Minibinder design against a basic surface of a DUF448 protein

A surface rich in arginine and lysine poses two chemical problems at once. Its side chains end in positive charges that need water or a polar partner, yet those charges sit on long hydrocarbon stems that can be buried like any nonpolar group. The DUF448 domain-containing protein from Pseudoclavibacter presents such a surface, here paired with a helical minibinder of 86 residues. Every structure and effect described comes from a computed assessment of the interface, not from measurement.

Target sequence: MSSVRTCVGCRSRSERSQLLRVVLRQGSLEVDISASLPGRGAWIHPTAECTKLAIERRAFLRAFKTGKVDTEALSRHASTLEQGERTAPTTRKG

Starting binder sequence: NELLKEVIELLNKLKELSPESYERAMKKIDELIKKAKSEEEILEKALIFLVIMIDKVEEAQAQGGQGQQQAEEEAERELEEIIESD

Modelled complex:
């Protein structure tokens, strides 16, 4: 019984509870926080670093078998998580 | 052409990673060129194929090079599945 998935950014295997599911809808990524949206999904650590790695490696093109993927929504989500989780009680220029 | 720039970038990366895998990939892309309906189709499928090949070759090299030929064959099979789904 496997709940382990590979992060498409860093290629590390993690429990799915540590990963963010994304789906492709009309050429754009949609963040699937509850992992309940239908269709093919890809899994990624919810960090700016893994988002950048996935984009550089074009990992979503392989995952969704398409030549164009708009990744802006994922990048915005990753930035929001970084601000909300990493900067609570600390001060950081960003 | 943005797709062309990306394909060239990945071809260069693959050539640095494995000249053998690069030559094999170029042969496969030549086959794609002969059968494709448009430049955009060629570039899109070549881009996806190169992503797969680089991933597979990197995995094989992390294991000391074992299974590289099988990895290359798997990348080609994955491309054929994509072509058939068109």
């Amino acid at each position: 019984m496997s709940s382990v998935r590979t992060c498409v950014g860093c290629r590390s295997r993690s429990e799915r509870s540590q990963l963010l599911r994304v789906v492709l809808r009309q050429g754009s990524l949609e963040v699937d926080i509850s992992a309940s949206l239908p269709g093919r999904g890809a899994w990624i650590h919810p960090t700016a670093e893994c988002t950048k790695l996935a984009i550089e490696r074009r990992a979503f093109l392989r995952a969704f078998k398409t030549g164009k993927v708009d990744t802006e929504a994922l990048s915005r989500h990753a930035s929001t998580l970084e601000q909300g989780e990493r900067t609570a009680p600390t001060t950081r220029k960003g | 052409n943005e797709l062309l720039k990306e394909v060239i970038e990945l071809l260069n990366k693959l050539k640095e990673l494995s000249p053998e895998s690069y030559e094999r990939a170029m042969k496969k892309i030549d086959e794609l060129i002969k059968k494709a309906k448009s430049e955009e189709e060629i570039l899109e499928k070549a881009l996806i194929f190169l992503v797969i090949m680089i991933d597979k070759v990197e995995e094989a090299q992390a294991q000391g090079g074992q299974g590289q030929q099988q990895a290359e064959e798997e990348a080609e099979r994955e491309l054929e599945e994509i072509i058939e789904s068109d």

The target site comprises R11 on a strand, R57, L61 and R62 in helices, and R58 and K65 to K68 in loops. The starting binder meets it mainly with helix 3, flanked by helices 1 and 4. Each design makes one swap in the binder and is compared with the best design so far, initially the starting sequence.

1. Under the K56→A swap, interaction with the target is predicted to be disfavoured. Binder K56, on helix 3, lies near the like charge of target R62, and alanine removes that charge without forming a lasting contact. Binder I48 gains packing against target G67, but both it and binder I82 lose target K65. Removing a likely repulsion appears insufficient by itself, and lysine stays.

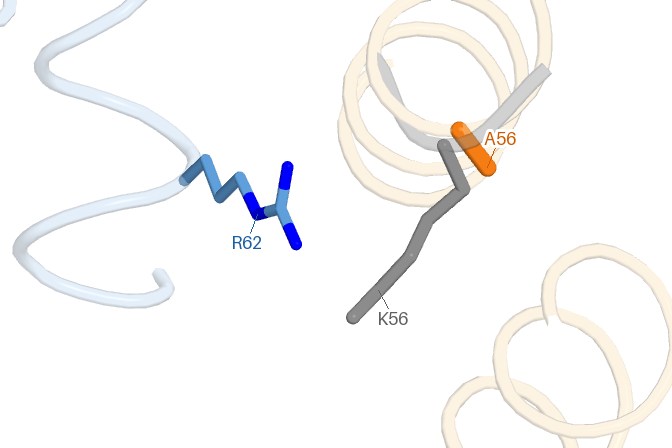
K56→A beside target R62, with the old side chain in gray, the new one in orange and target residues in blue. The close-ups each come from a single predicted structure, whose polar contacts are dashed; the text follows the consensus of the predictions, so the two can differ.

2. Given E44→N, predicted binding drops sharply. Binder E44, on helix 3, rests against target T66 and G67 and hydrogen-bonds to the G67 backbone. The shorter, neutral asparagine still lies against G67 but loses both T66 and the hydrogen bond, so reach, charge or both may matter at this loop.

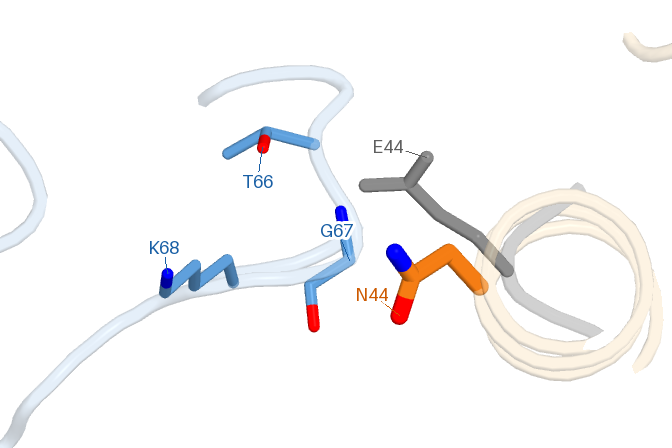
E44→N with target T66, G67 and K68.

3. E78→M is expected to yield a much looser binder. E78 reaches from binder helix 4 to form a salt bridge with target R62. Methionine has a similar length but no charge, and the variant cannot be placed on the target with confidence, which suggests that the ion pair helps locate the binder.

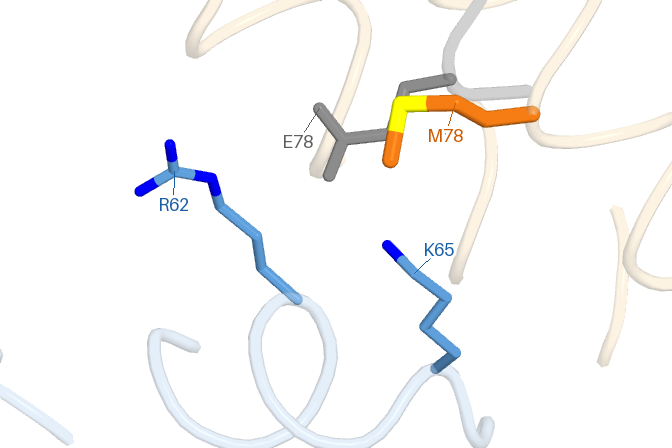
E78→M with target R62 and K65.

4. Introduced into the binder, L47→Q is a major setback for modelled binding. L47, on helix 3, lies against target L61, a nonpolar side chain amid the charges. With glutamine, no reliable binding arrangement emerges. An amide probably pays the cost of leaving water here without finding a polar partner.

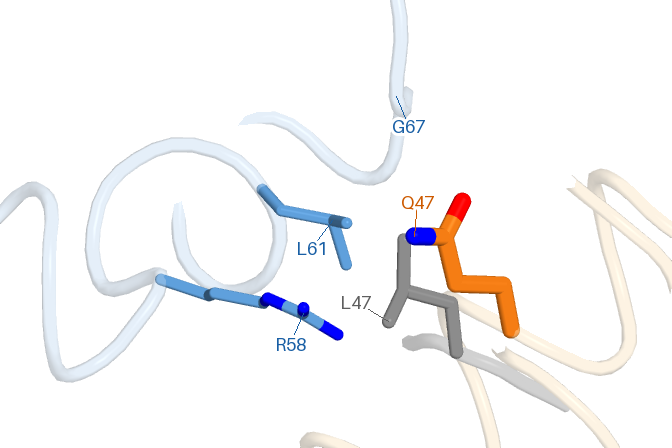
L47→Q with target R58, L61 and G67.

5. Carrying E58→M, the design is predicted to bind more weakly than the best design so far. Neither glutamate nor methionine at this helix 3 position holds a persistent target contact, so direct contacts do not explain the loss. One possibility is that the binder's acid contributes a longer-range attraction to target R11 and R57.

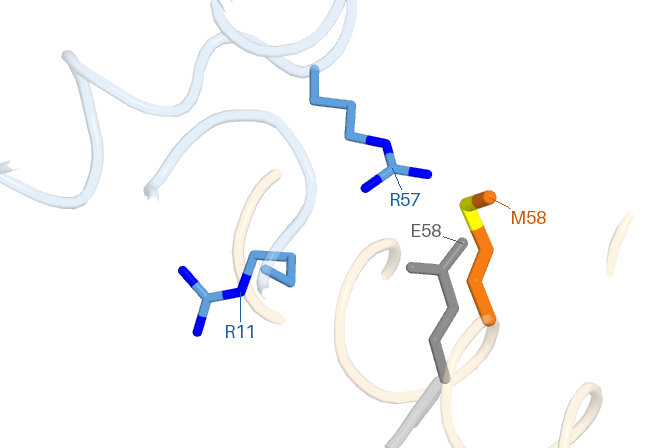
Binder E58→M with target R11 and R57.

6. In the computed complex, E6→R is a strongly affinity-reducing change. E6, on binder helix 1, shares target R58 with binder E9, each forming a salt bridge. Arginine puts a like charge in place of one of these partners, the probable reason that the variant has no well-defined position on the target.

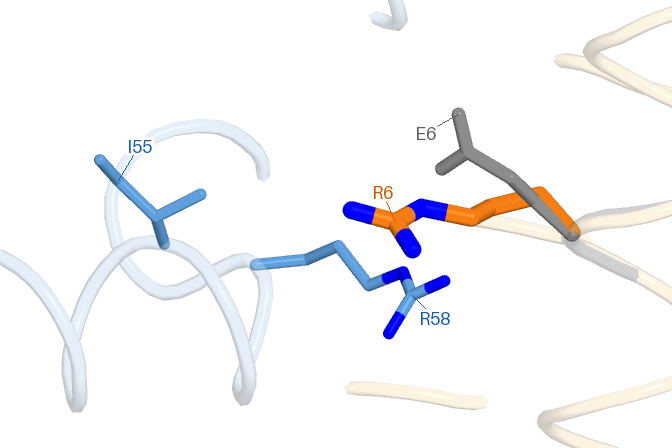
E6→R laid onto the earlier design's pose, with target I55 and R58.

7. With E44→Q, the interaction is expected to be disfavoured. Glutamine touches target G67 but, like asparagine, gives up T66 and the backbone hydrogen bond. New contacts from binder I48 to target G67, and a salt bridge from binder E59 to target R11, do not make up the difference. The loss is smaller than with asparagine, suggesting that length helps but that the carboxylate is also needed.

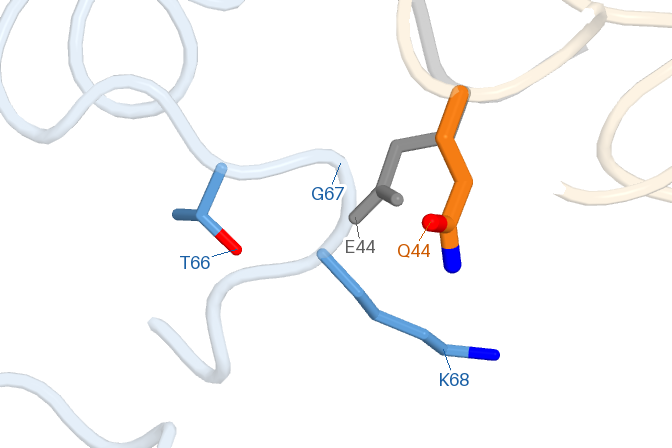
E44→Q with target T66, G67 and K68.

8. Computed binding falls with I54→V. The swap removes one carbon from a helix 3 side chain, and neither residue keeps a regular contact with the target. The interface offers no explanation, although looser packing within the binder could be responsible.

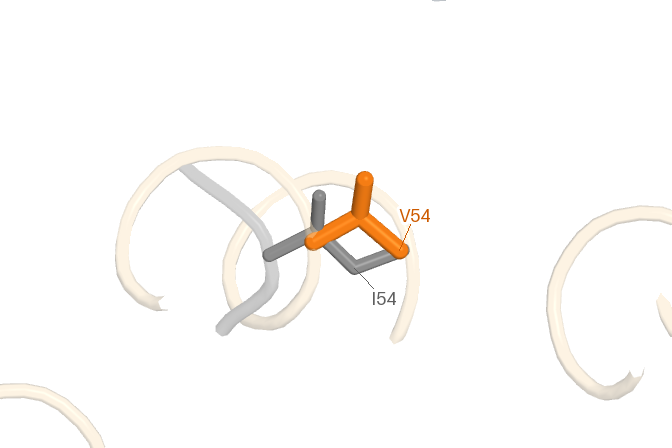
I54→V, with no target residue near enough to be drawn.

9. K56→N yields a binder predicted to be tighter. Where lysine sets a positive charge beside target R62, asparagine forms a hydrogen bond with it. Binder I48 also gains packing on target G67, but it does so in the alanine variant too. The benefit therefore seems to come from replacing the like charge with a polar partner. This becomes the best design so far, and N56 is carried forward.

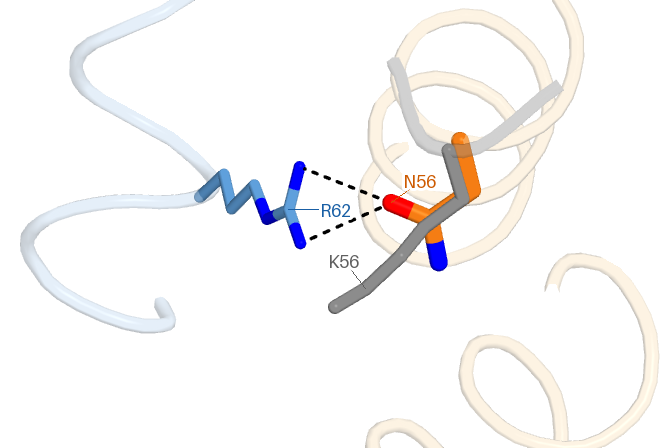
K56→N with target R62.

10. I52→H is a large setback for predicted binding. Binder I52, on helix 3, packs against target R62. Histidine keeps that contact and adds a hydrogen bond, while binder E40 gains a salt bridge to target K68. These gains leave the outcome unexplained, though a flat, polar ring may suit the space less well than a branched hydrocarbon.

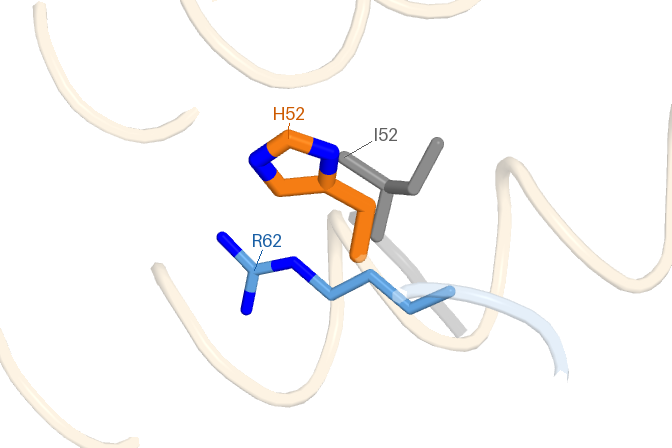
I52→H with target R62.

11. Carrying I48→W, the design is expected to bind far more weakly than the best design so far. In that design, I48 on binder helix 3 fits against target T66 and G67. With tryptophan, the placement of the binder becomes uncertain. The indole is nonpolar enough, but probably too bulky for so close an approach to the loop.

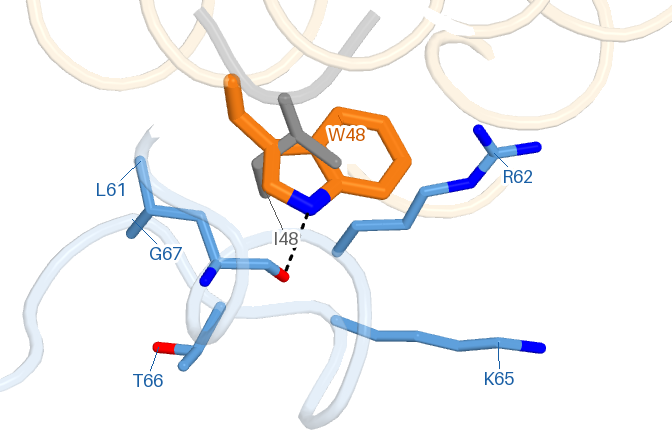
I48→W with target L61, R62, K65, T66 and G67.

12. For the complex, D55→V is predicted to reduce affinity greatly. Binder D55, on helix 3, forms salt bridges with target R11, R57 and R62. Valine can pair with none of them, and the variant lacks a dependable bound arrangement. This cluster of arginines appears to need a compensating negative charge.

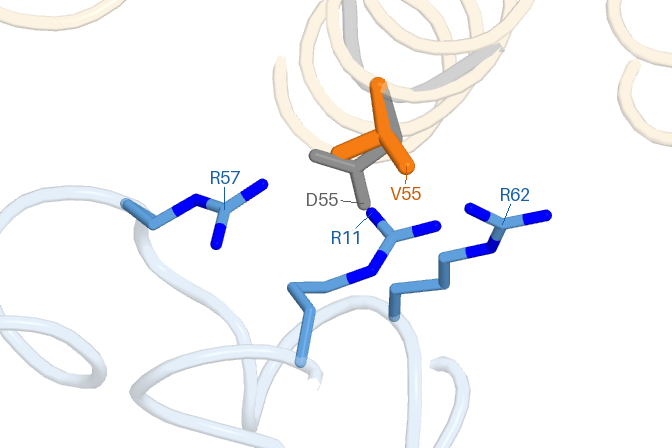
D55→V laid onto the earlier design's pose, with target R11, R57 and R62.

13. Under E78→R, the modelled interaction is heavily disfavoured. The swap replaces the helix 4 salt bridge to target R62 with a like charge, and again no convincing complex forms. Since neutral methionine also fares very poorly, loss of the acid may be explanation enough, even before any repulsion.

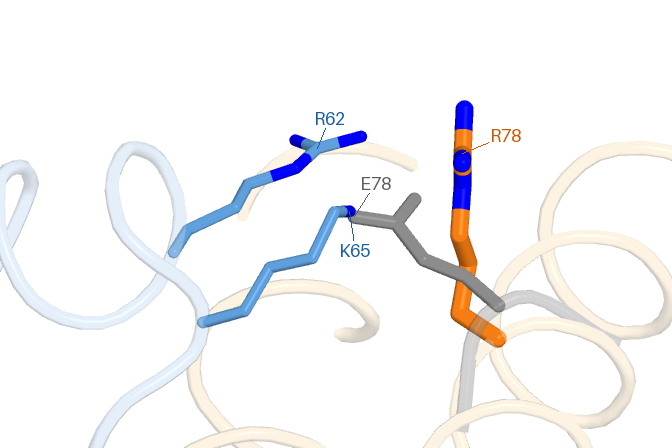
E78→R laid onto the earlier design's pose, with target R62 and K65.

14. Given N56→D, predicted binding declines. The hydrogen bond to target R62 becomes a salt bridge, while binder I48 loses its contact with target G67. An ion pair might seem the better choice, but R62 already pairs with binder D55 and E78, and another acid may crowd negative charge around it. Asparagine is retained.

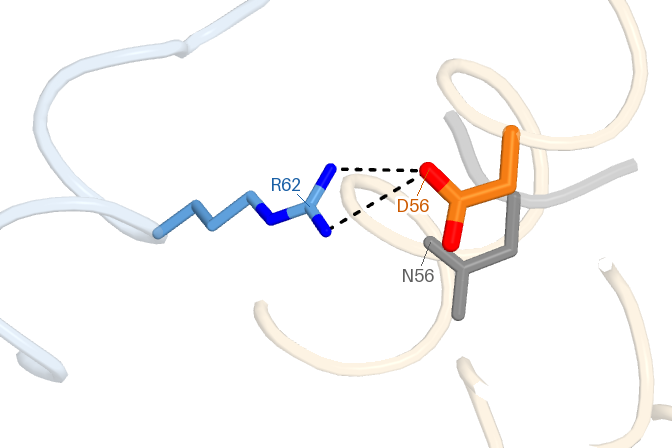
N56→D with target R62.

15. V51→E is predicted to give a much looser binder. V51, on binder helix 3, packs against target R58. Although glutamate could in principle pair with an arginine, the variant finds no credible position on the target. This spot probably calls for compact nonpolar packing, with too little room or water for a carboxylate.

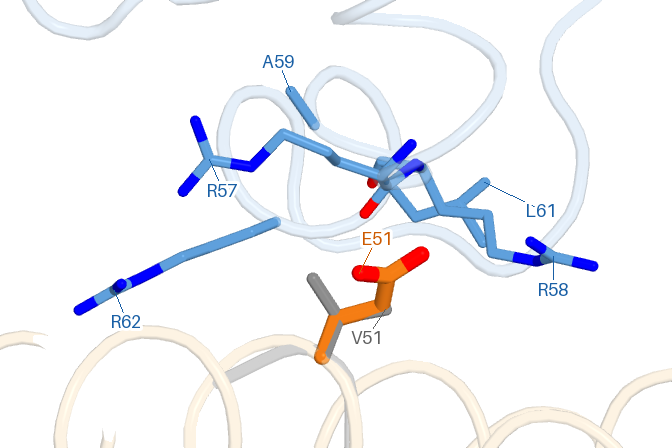
V51→E laid onto the earlier design's pose, with target R57, R58, A59, L61 and R62.

16. L47→P is a severe setback for computed binding. Proline only grazes target L61, and binder E44 loses both its packing and its hydrogen bond at target G67, although binder E6 gains packing on target R58. As with glutamine, the leucine contact is probably missed. Proline also lacks a backbone NH and may distort helix 3, which would account for the effect one turn away.

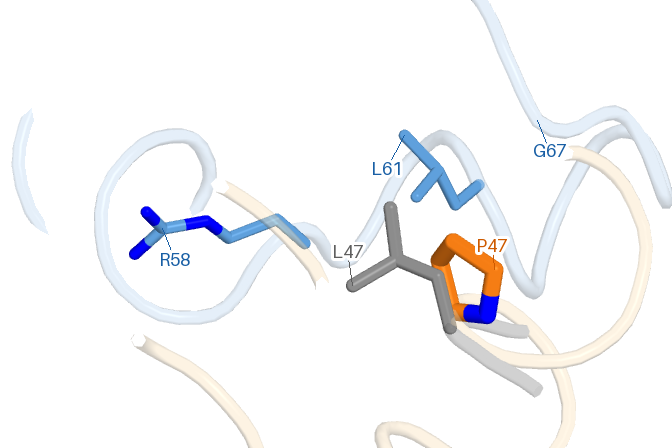
L47→P with target R58, L61 and G67.

17. Carrying L3→M, the design is predicted to bind more strongly than the best design so far. L3, near the start of binder helix 1, makes only glancing contact with target G67, whereas methionine packs against target K68. Binder I48 loses its G67 contact. The longer, flexible side chain plausibly reaches the lysine's stem where leucine cannot. M3 joins N56 in the new best design so far.

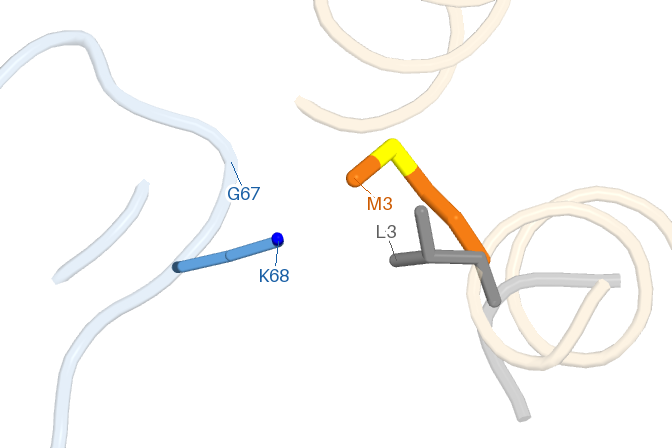
L3→M with target G67 and K68.

18. In the modelled complex, E6→D is roughly affinity-neutral. Aspartate is shorter by one methylene but keeps the salt bridge to target R58. Taken with the arginine variant, this suggests that charge matters more than length here. With no clear gain, E6 stays.

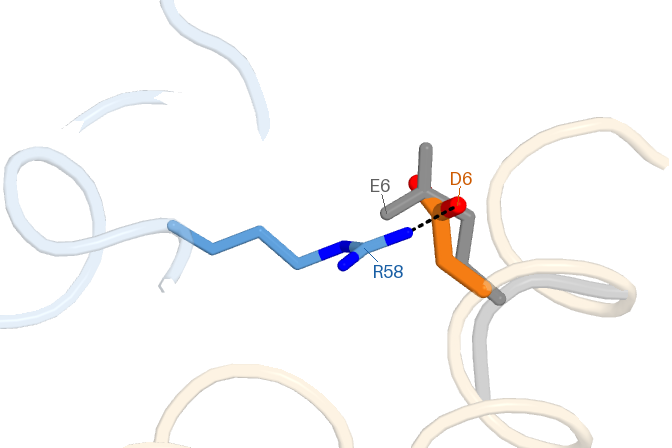
E6→D with target R58.

19. Under I52→T, the interaction is predicted to be strongly disfavoured. Threonine still lies against target R62, but binder I82 loses its packing on target K65. Threonine retains isoleucine's branching while being smaller and more polar. Together with histidine, it suggests that merely touching R62 is not enough and that a substantial aliphatic surface is preferred. Isoleucine is kept.

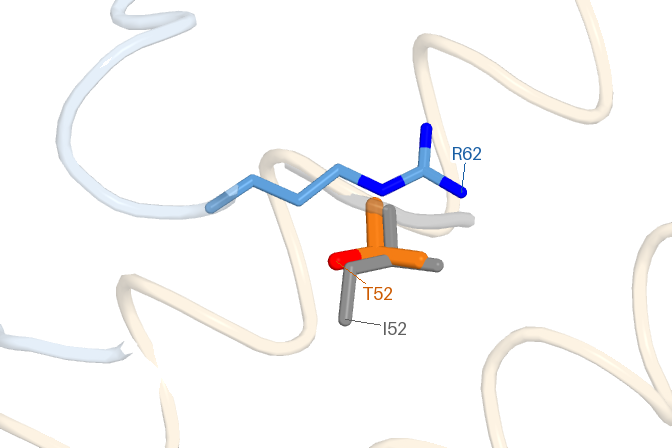
I52→T with target R62.

The best design overall carries L3→M/K56→N. Its interface is modelled with confidence, and it is predicted to bind far better than the starting sequence. In this complex binder D55 pairs with target R11 and R62, and binder E58 also forms a salt bridge with target R11.

Final binder sequence: NEMLKEVIELLNKLKELSPESYERAMKKIDELIKKAKSEEEILEKALIFLVIMIDNVEEAQAQGGQGQQQAEEEAERELEEIIESD

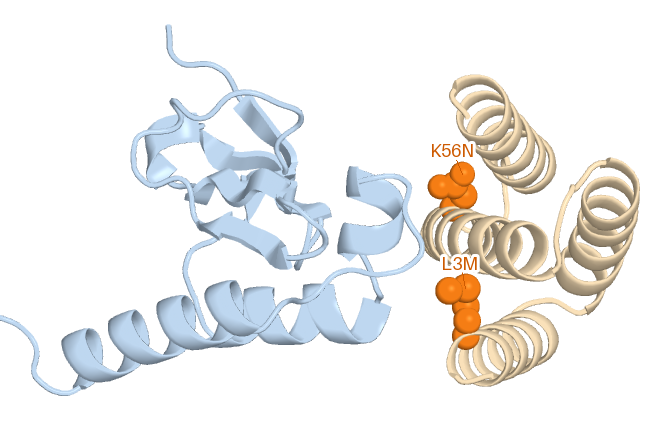
The whole final complex, with the target in pale blue, the binder in pale orange and the side chains changed by L3→M/K56→N as orange spheres.

The predictions favour a binder that sets aliphatic side chains along helix 3 and surrounds them with well-placed acids. The nonpolar core is binder L47 on target L61, I48 on the target's K65 and T66, V51 on target R58 and I52 on target R62. Binder L10 and I82 extend this packing but are not themselves varied. At the edge, methionine at binder position 3 is preferred to leucine and reaches target K68.

The favoured acids are binder D55 at the arginine cluster, E78 opposite target R62, E44 at the backbone of target G67, and either glutamate or aspartate at position 6, which joins E9 at target R58. At binder position 56, neutral asparagine is preferred to lysine, alanine or aspartate. Binder E58 and I54 also fare better than their replacements, for less certain reasons.

The predictions argue against neutralising or reversing the paired acids, putting polar groups at binder positions 47, 51 or 52, adding a bulky ring at 48, or placing proline at 47. Even on so basic a target, an additional acid or hydrogen bond does not ensure better predicted binding, and each side chain has to suit the part of the surface it meets.